Engineer: The target is a GIY-YIG domain-containing protein: MKTYYVYILTNKNKTVLYVGVTNNLQRRLSEHVSHADHINAFTKRYNCHHLIYFEEHDDVNLAIEREKKLKGWRREKKNILISEFNPEWKFLESEFFV
The starting minibinder is: QESFEELLRKAIPRLKEIIETSKDPELRKDAKEIYEIFSRMLARGAKSSPYVNYQALFFKRLINGSESELKEKLKVYLSLQ

Folding the sequences together gives this model.
């Protein structure tokens, strides 16, 4: 069984959000932090690498559809989803790293 | 840890209980709308989960929560659909 992740990143001050999808969340978070050449220009520009929300999916097509849906939401609606899952808006990446 | 299918199967009877017994008409209305959403999940095949983290949290709230705790949570869930 493969696991796919739809995730939301923010910057230190929590002023911008980035929605992504991956089959390896730990590696993807490392790539965002290191500003790897293949990584999204938005996340490089705003240092948007702090994880605040993620979902697991077992179907790649549903994960992609979910990512597109979340990208289309207004900021307020994303805020509601994040707050229900992560009420303190804690940075979660330490649960995946040393 | 309970699977998506196990949680869904426990959550549906909870919704039916609310629909049939709650004295709060707004809660019954919201529960009925959510029941229709969960019925579509069953029809699609309950073995696949499109978003496990929040959806699983919501199932657990339904299974374990009182009507007073659920009133606003059902509204929030519907707003995120």
């Amino acid at each position: 069984m493969k696991t796919y992740y739809v995730y939301i990143l923010t910057n230190k001050n929590k002023t911008v959000l980035y929605v992504g999808v991956t089959n390896n969340l730990q590696r993807r978070l490392s790539e965002h932090v290191s500003h790897a050449d293949h990584i999204n220009a938005f996340t490089k520009r705003y240092n948007c690498h702090h994880l605040i929300y993620f979902e697991e999916h077992d179907d790649v097509n549903l994960a992609i559809e979910r990512e597109k849906k979340l990208k289309g939401w207004r900021r307020e609606k994303k805020n509601i989803l994040i707050s229900e899952f992560n009420p303190e808006w804690k940075f979660l990446e330490s649960e995946f790293f040393v | 840890q309970e699977s998506f299918e196990e949680l869904l199967r426990k959550a549906i009877p909870r919704l039916k209980e609310i629909i049939e017994t709650s004295k709060d008409p707004e809660l019954r209305k919201d529960a009925k709308e959510i029941y229709e959403i969960f019925s579509r999940m069953l029809a699609r095949g309950a073995k696949s989960s499109p978003y496990v983290n929040y959806q699983a949290l919501f199932f657990k709230r339904l299974i374990n929560g009182s009507e007073s705790e659920l009133k606003e949570k059902l509204k929030v869930y519907l707003s995120l659909q």
How does it sit?

Analyst: All structures and outcomes here are computed, not measured. The binder's loop at 48–53 lies along target F54–D58. Binder Y54 and R61 in helix 3, with K73 and V76 in helix 4, surround target E84, while binder L80 rests against target W73, K77, I80 and L81.

Engineer: What about R to I at position 44 with L to E at position 80?

Analyst: Binder R44, in helix 2, grazes target L62, and L80 covers the patch around target W73. Predicted affinity falls sharply, with no reliable pose. That largely nonpolar patch probably disfavors a carboxylate.

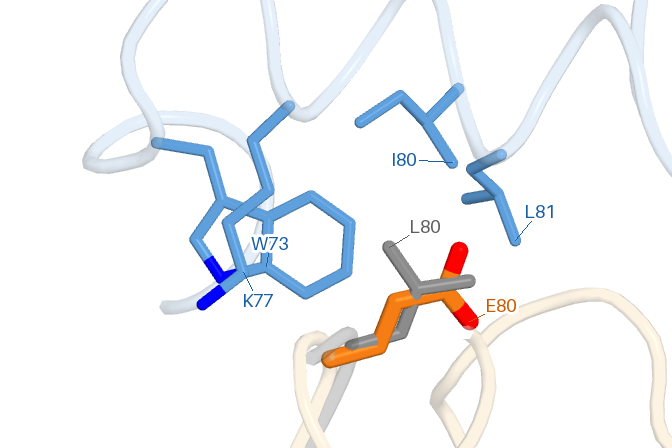
L to E at position 80 on the earlier pose, near target W73, K77, I80 and L81 (old side chain gray, new orange, target blue). In every panel, a dashed line is a polar contact in that particular model; only those that persist from model to model count as bonds in the text.

Engineer: And Y to Q at position 54 with Q to F at position 81?

Analyst: Binder Y54 leans on target L81 and E84, and terminal Q81's backbone hydrogen-bonds to target K69. The pair is predicted to be strongly deleterious. Placement becomes uncertain, perhaps through lost aromatic packing.

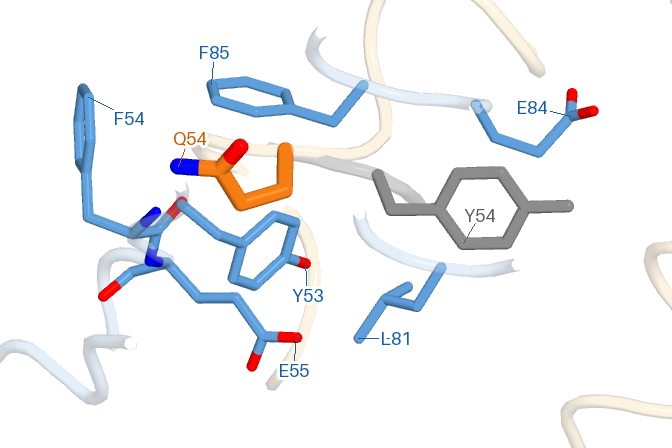
Y to Q at position 54 on the earlier pose, near target L81 and E84.

Engineer: R to V at position 44 with L to H at position 80?

Analyst: The old residues again meet target L62 and the W73 patch. This variant is predicted to bind far worse and lacks a dependable pose. Histidine may be too polar here, though losing binder R44 could also matter.

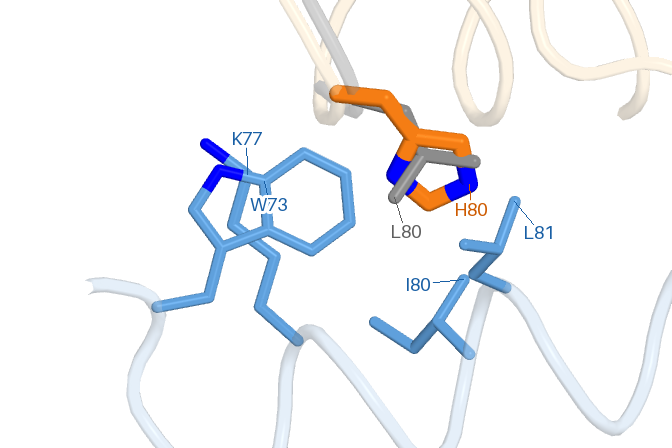
L to H at position 80 on the earlier pose, near target W73 and I80.

Engineer: S to A at position 49 with K to E at position 73?

Analyst: Binder S49 brushes target E56–D58, and K73 forms a salt bridge with target E84. The substitutions are expected to reduce affinity. No clear pose emerges, but repulsion between the glutamates is plausible.

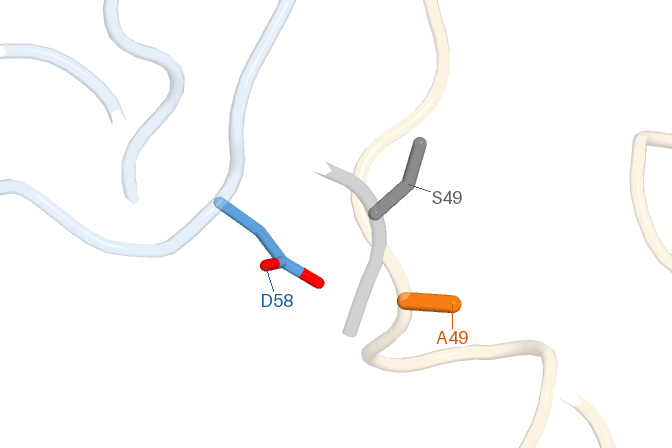
S to A at position 49, near target D58.

Engineer: How about P to A at position 50 with V to R at position 52?

Analyst: Binder P50's backbone hydrogen-bonds to target H57, and V52 rests on target E56. Predicted affinity rises, making this the current lead. A50 pairs backbones with target E56 and R52 lies against target F54, although binder N53 and S79 lose their packing on target F85 and bond to target K77, respectively. Replacing proline frees a backbone NH, and arginine may suit this acidic surface; either could help.

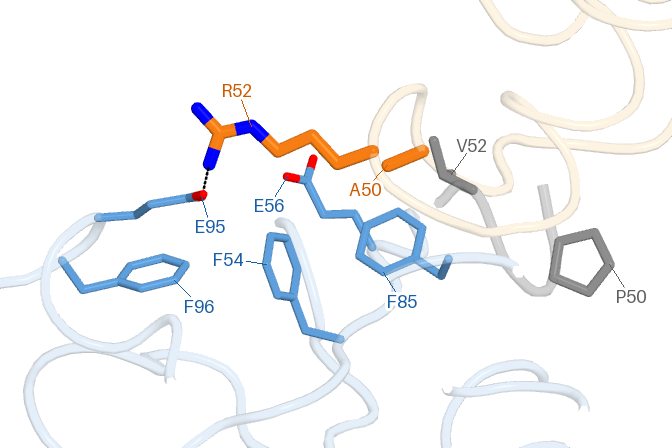
V to R at position 52 and P to A at position 50 near target F54 and E56, with the old binder on the new pose.

Engineer: From there, S to R at position 79 with L to I at position 80?

Analyst: Binder S79 skims target K77, while L80 occupies its patch. The variant is predicted to bind worse. R79 reaches target I80 and isoleucine keeps leucine's partners, so the contacts don't explain the drop.

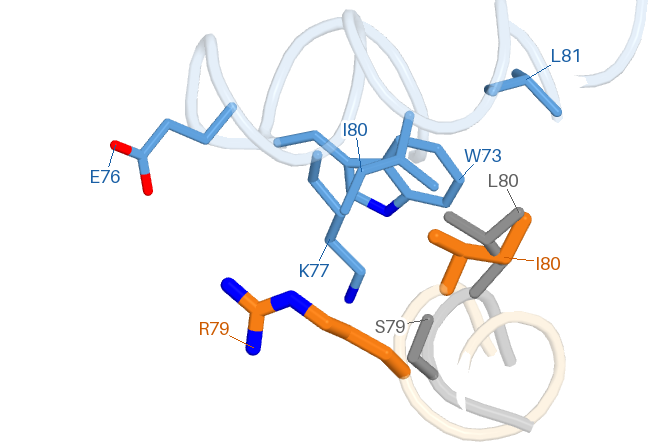
L to I at position 80 and S to R at position 79, near target W73, K77 and I80.

Engineer: S to P at position 49 with Q to Y at position 81?

Analyst: Binder S49 grazes target E56 and H57, and Q81's backbone bonds to target K69. Predicted affinity falls steeply, leaving no trustworthy pose. Proline may constrain the loop unfavorably.

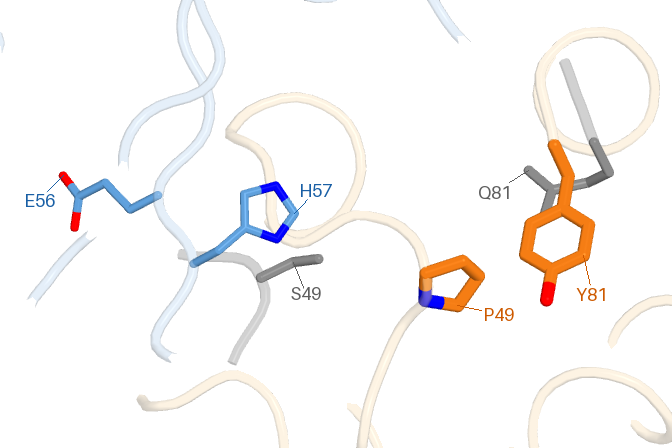
S to P at position 49 and Q to Y at position 81 on the earlier pose, with target E56 and H57.

Engineer: Y to S at position 51 with Q to R at position 81?

Analyst: Binder Y51 only brushes target E56, and Q81 bonds to target K69. This is expected to reduce affinity greatly. S51 skims target Y53, E55 and H57, R81 keeps the backbone bond, and S79 regains its bond to target K77. These contacts leave the loss unexplained.

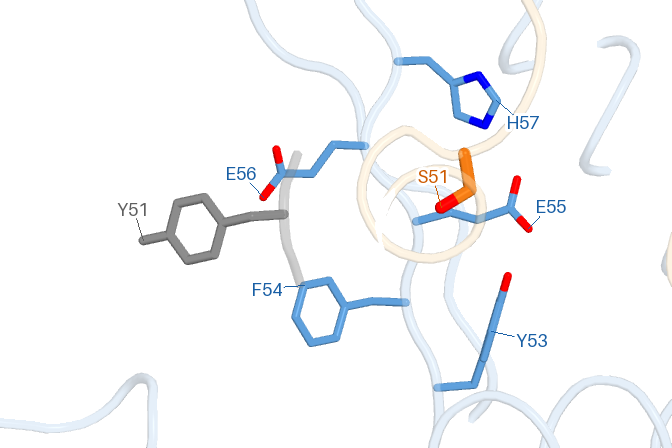
Y to S at position 51 near target Y53–H57, with the old binder on the new pose.

Engineer: L to I at position 57 with K to P at position 73?

Analyst: Binder L57, in helix 3, lightly touches target E84 and F85, and K73 pairs with that glutamate. The variant is predicted to be highly deleterious, with its placement unresolved. Proline removes the charge and probably distorts helix 4.

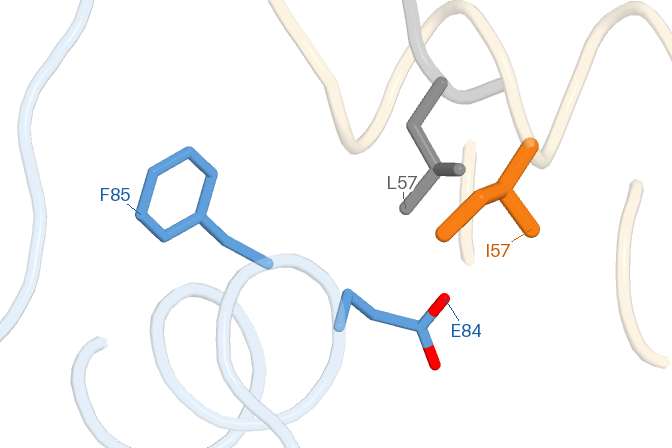
L to I at position 57, near target E84 and F85.

Engineer: What of N to G at position 53 with Q to E at position 55?

Analyst: Binder N53 sits against target E55, while Q55, in helix 3, has no consistent partner. The pair is predicted to be beneficial and becomes the current lead. Neither new residue makes much contact, but binder Y51 and R52 gain backbone hydrogen bonds with target E56, and Y51 meets target D58. Glycine's flexibility may let the loop settle along the strand.

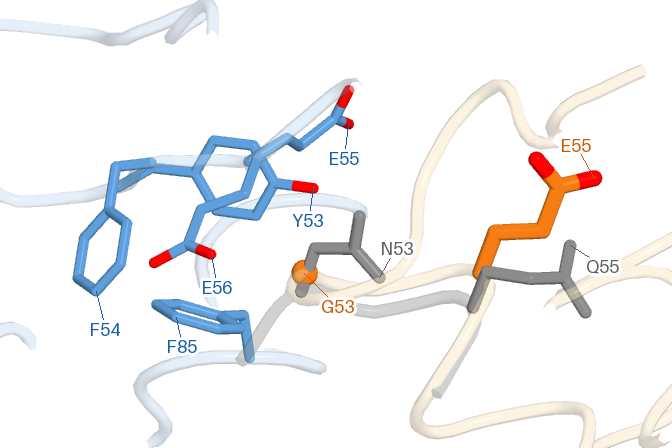
N to G at position 53 and Q to E at position 55, with target Y53–E56 and F85.

Engineer: Y to K at position 54 with L to I at position 80?

Analyst: Binder Y54 now contacts target Y53, L81 and E84, its backbone bonding to that tyrosine, and L80 holds its patch. Predicted affinity falls sharply, without a credible pose. Lysine probably cannot replace the ring's broad packing, though the isoleucine may contribute.

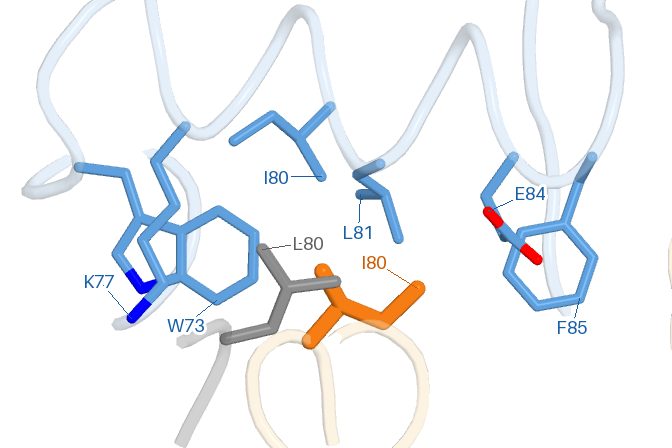
L to I at position 80, near target W73, K77, I80 and L81.

Engineer: Y to F at position 54 with K to W at position 73?

Analyst: Both old residues meet target E84, by packing and salt bridge respectively. This variant is predicted to bind much worse. Binder F54 keeps most contacts but stops packing against target Y53, binder W73 merely grazes target E84, and Y51 leaves target D58. Losing the charge, the hydroxyl or both may be responsible.

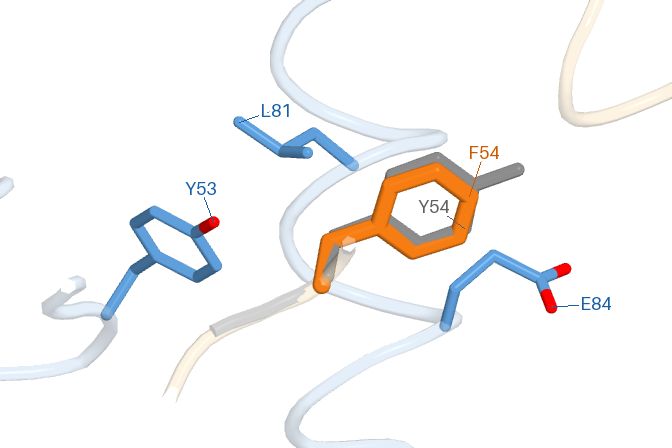
Y to F at position 54, near target Y53, L81 and E84.

Engineer: A to V at position 56 with S to E at position 68?

Analyst: These sit in helices 3 and 4, neither steadily touching the target. The substitutions are expected to enhance affinity and join the current lead. The new residues also lack steady contacts, yet binder S49 gains hydrogen bonds to target H57 and D58 and packing against D59. The effect is presumably indirect.

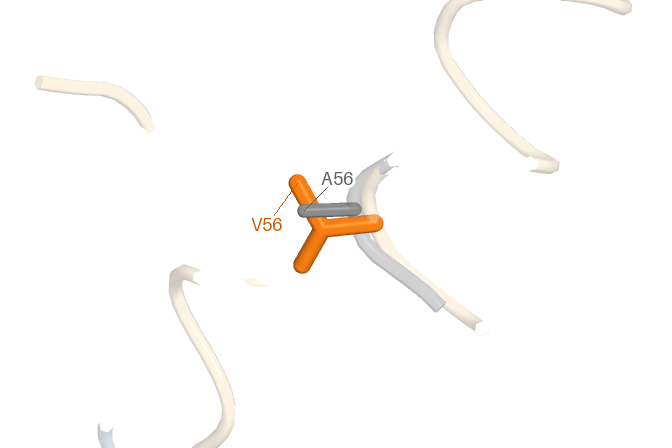
A to V at position 56, with no target residue close enough to draw.

Engineer: S to N at position 49 with A to S at position 50?

Analyst: Binder S49 hydrogen-bonds along target H57–D59 and touches L62, while A50 rests on and bonds to target H57. The pair is predicted to be deleterious. N49 retains only a backbone bond to target D58, S50 makes glancing contacts, and Y51 loses its side-chain bonds to target T3 and E56. Larger residues may fit this loop poorly.

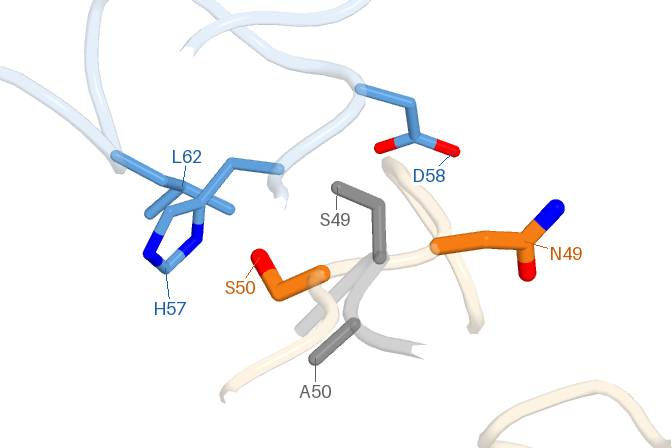
S to N at position 49 and A to S at position 50 near target H57, D58 and L62, with the old binder on the new pose.

Engineer: E to A at position 55 with L to R at position 57?

Analyst: Binder E55 skims target R66, and L57 brushes target E84 and F85. Predicted affinity falls a long way. The pose shifts: A55 has no steady partner, R57 meets target P87, and S49 loses target H57 and D58. New backbone bonds to target K77 and K69 apparently cannot compensate.

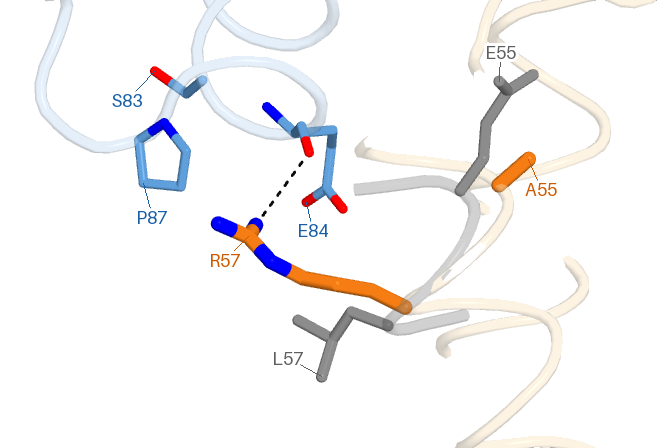
L to R at position 57 and E to A at position 55, with target E84 and P87 and the old binder on the new pose.

Engineer: A to L at position 50 with Y to A at position 54?

Analyst: Binder A50 lies on target H57, and Y54 spans target Y53, L81 and E84. The variant is predicted to bind far worse, with no convincing pose. Leucine may crowd the loop, while alanine removes the ring.

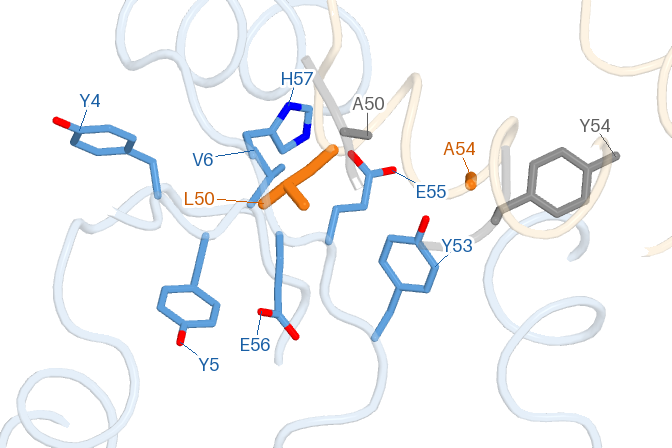
Y to A at position 54 and A to L at position 50 on the earlier pose, near target Y53 and H57.

Engineer: Which design comes out best?

Analyst: The one carrying A50, R52, G53, E55, V56 and E68, which has a confidently modelled interface and is predicted to bind far better than the start: QESFEELLRKAIPRLKEIIETSKDPELRKDAKEIYEIFSRMLARGAKSSAYRGYEVLFFKRLINGSEEELKEKLKVYLSLQ

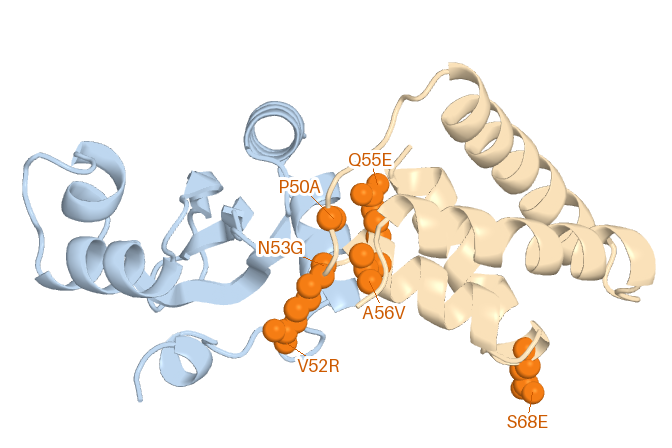
The final complex, with the target pale blue, the binder pale orange and changed side chains as orange spheres.

Engineer: So what does this target want?

Analyst: The predictions favor a binder loop that hydrogen-bonds along target E56–D59: small S49 and A50, aromatic Y51, and R52 forming salt bridges with target E56 and E95. G53, E55, V56 and E68 may support it indirectly. They also favor binder Y54 against target Y53 and L81, positive R61 and K73 with nonpolar V76 around target E84, and leucine at 80 on the target's W73 patch. They disfavor enlarging binder 49 or 50, losing the rings at 51 or 54, proline at 49, replacing K73, and polar residues at 80. Since every substitution comes paired, each individual preference remains an inference.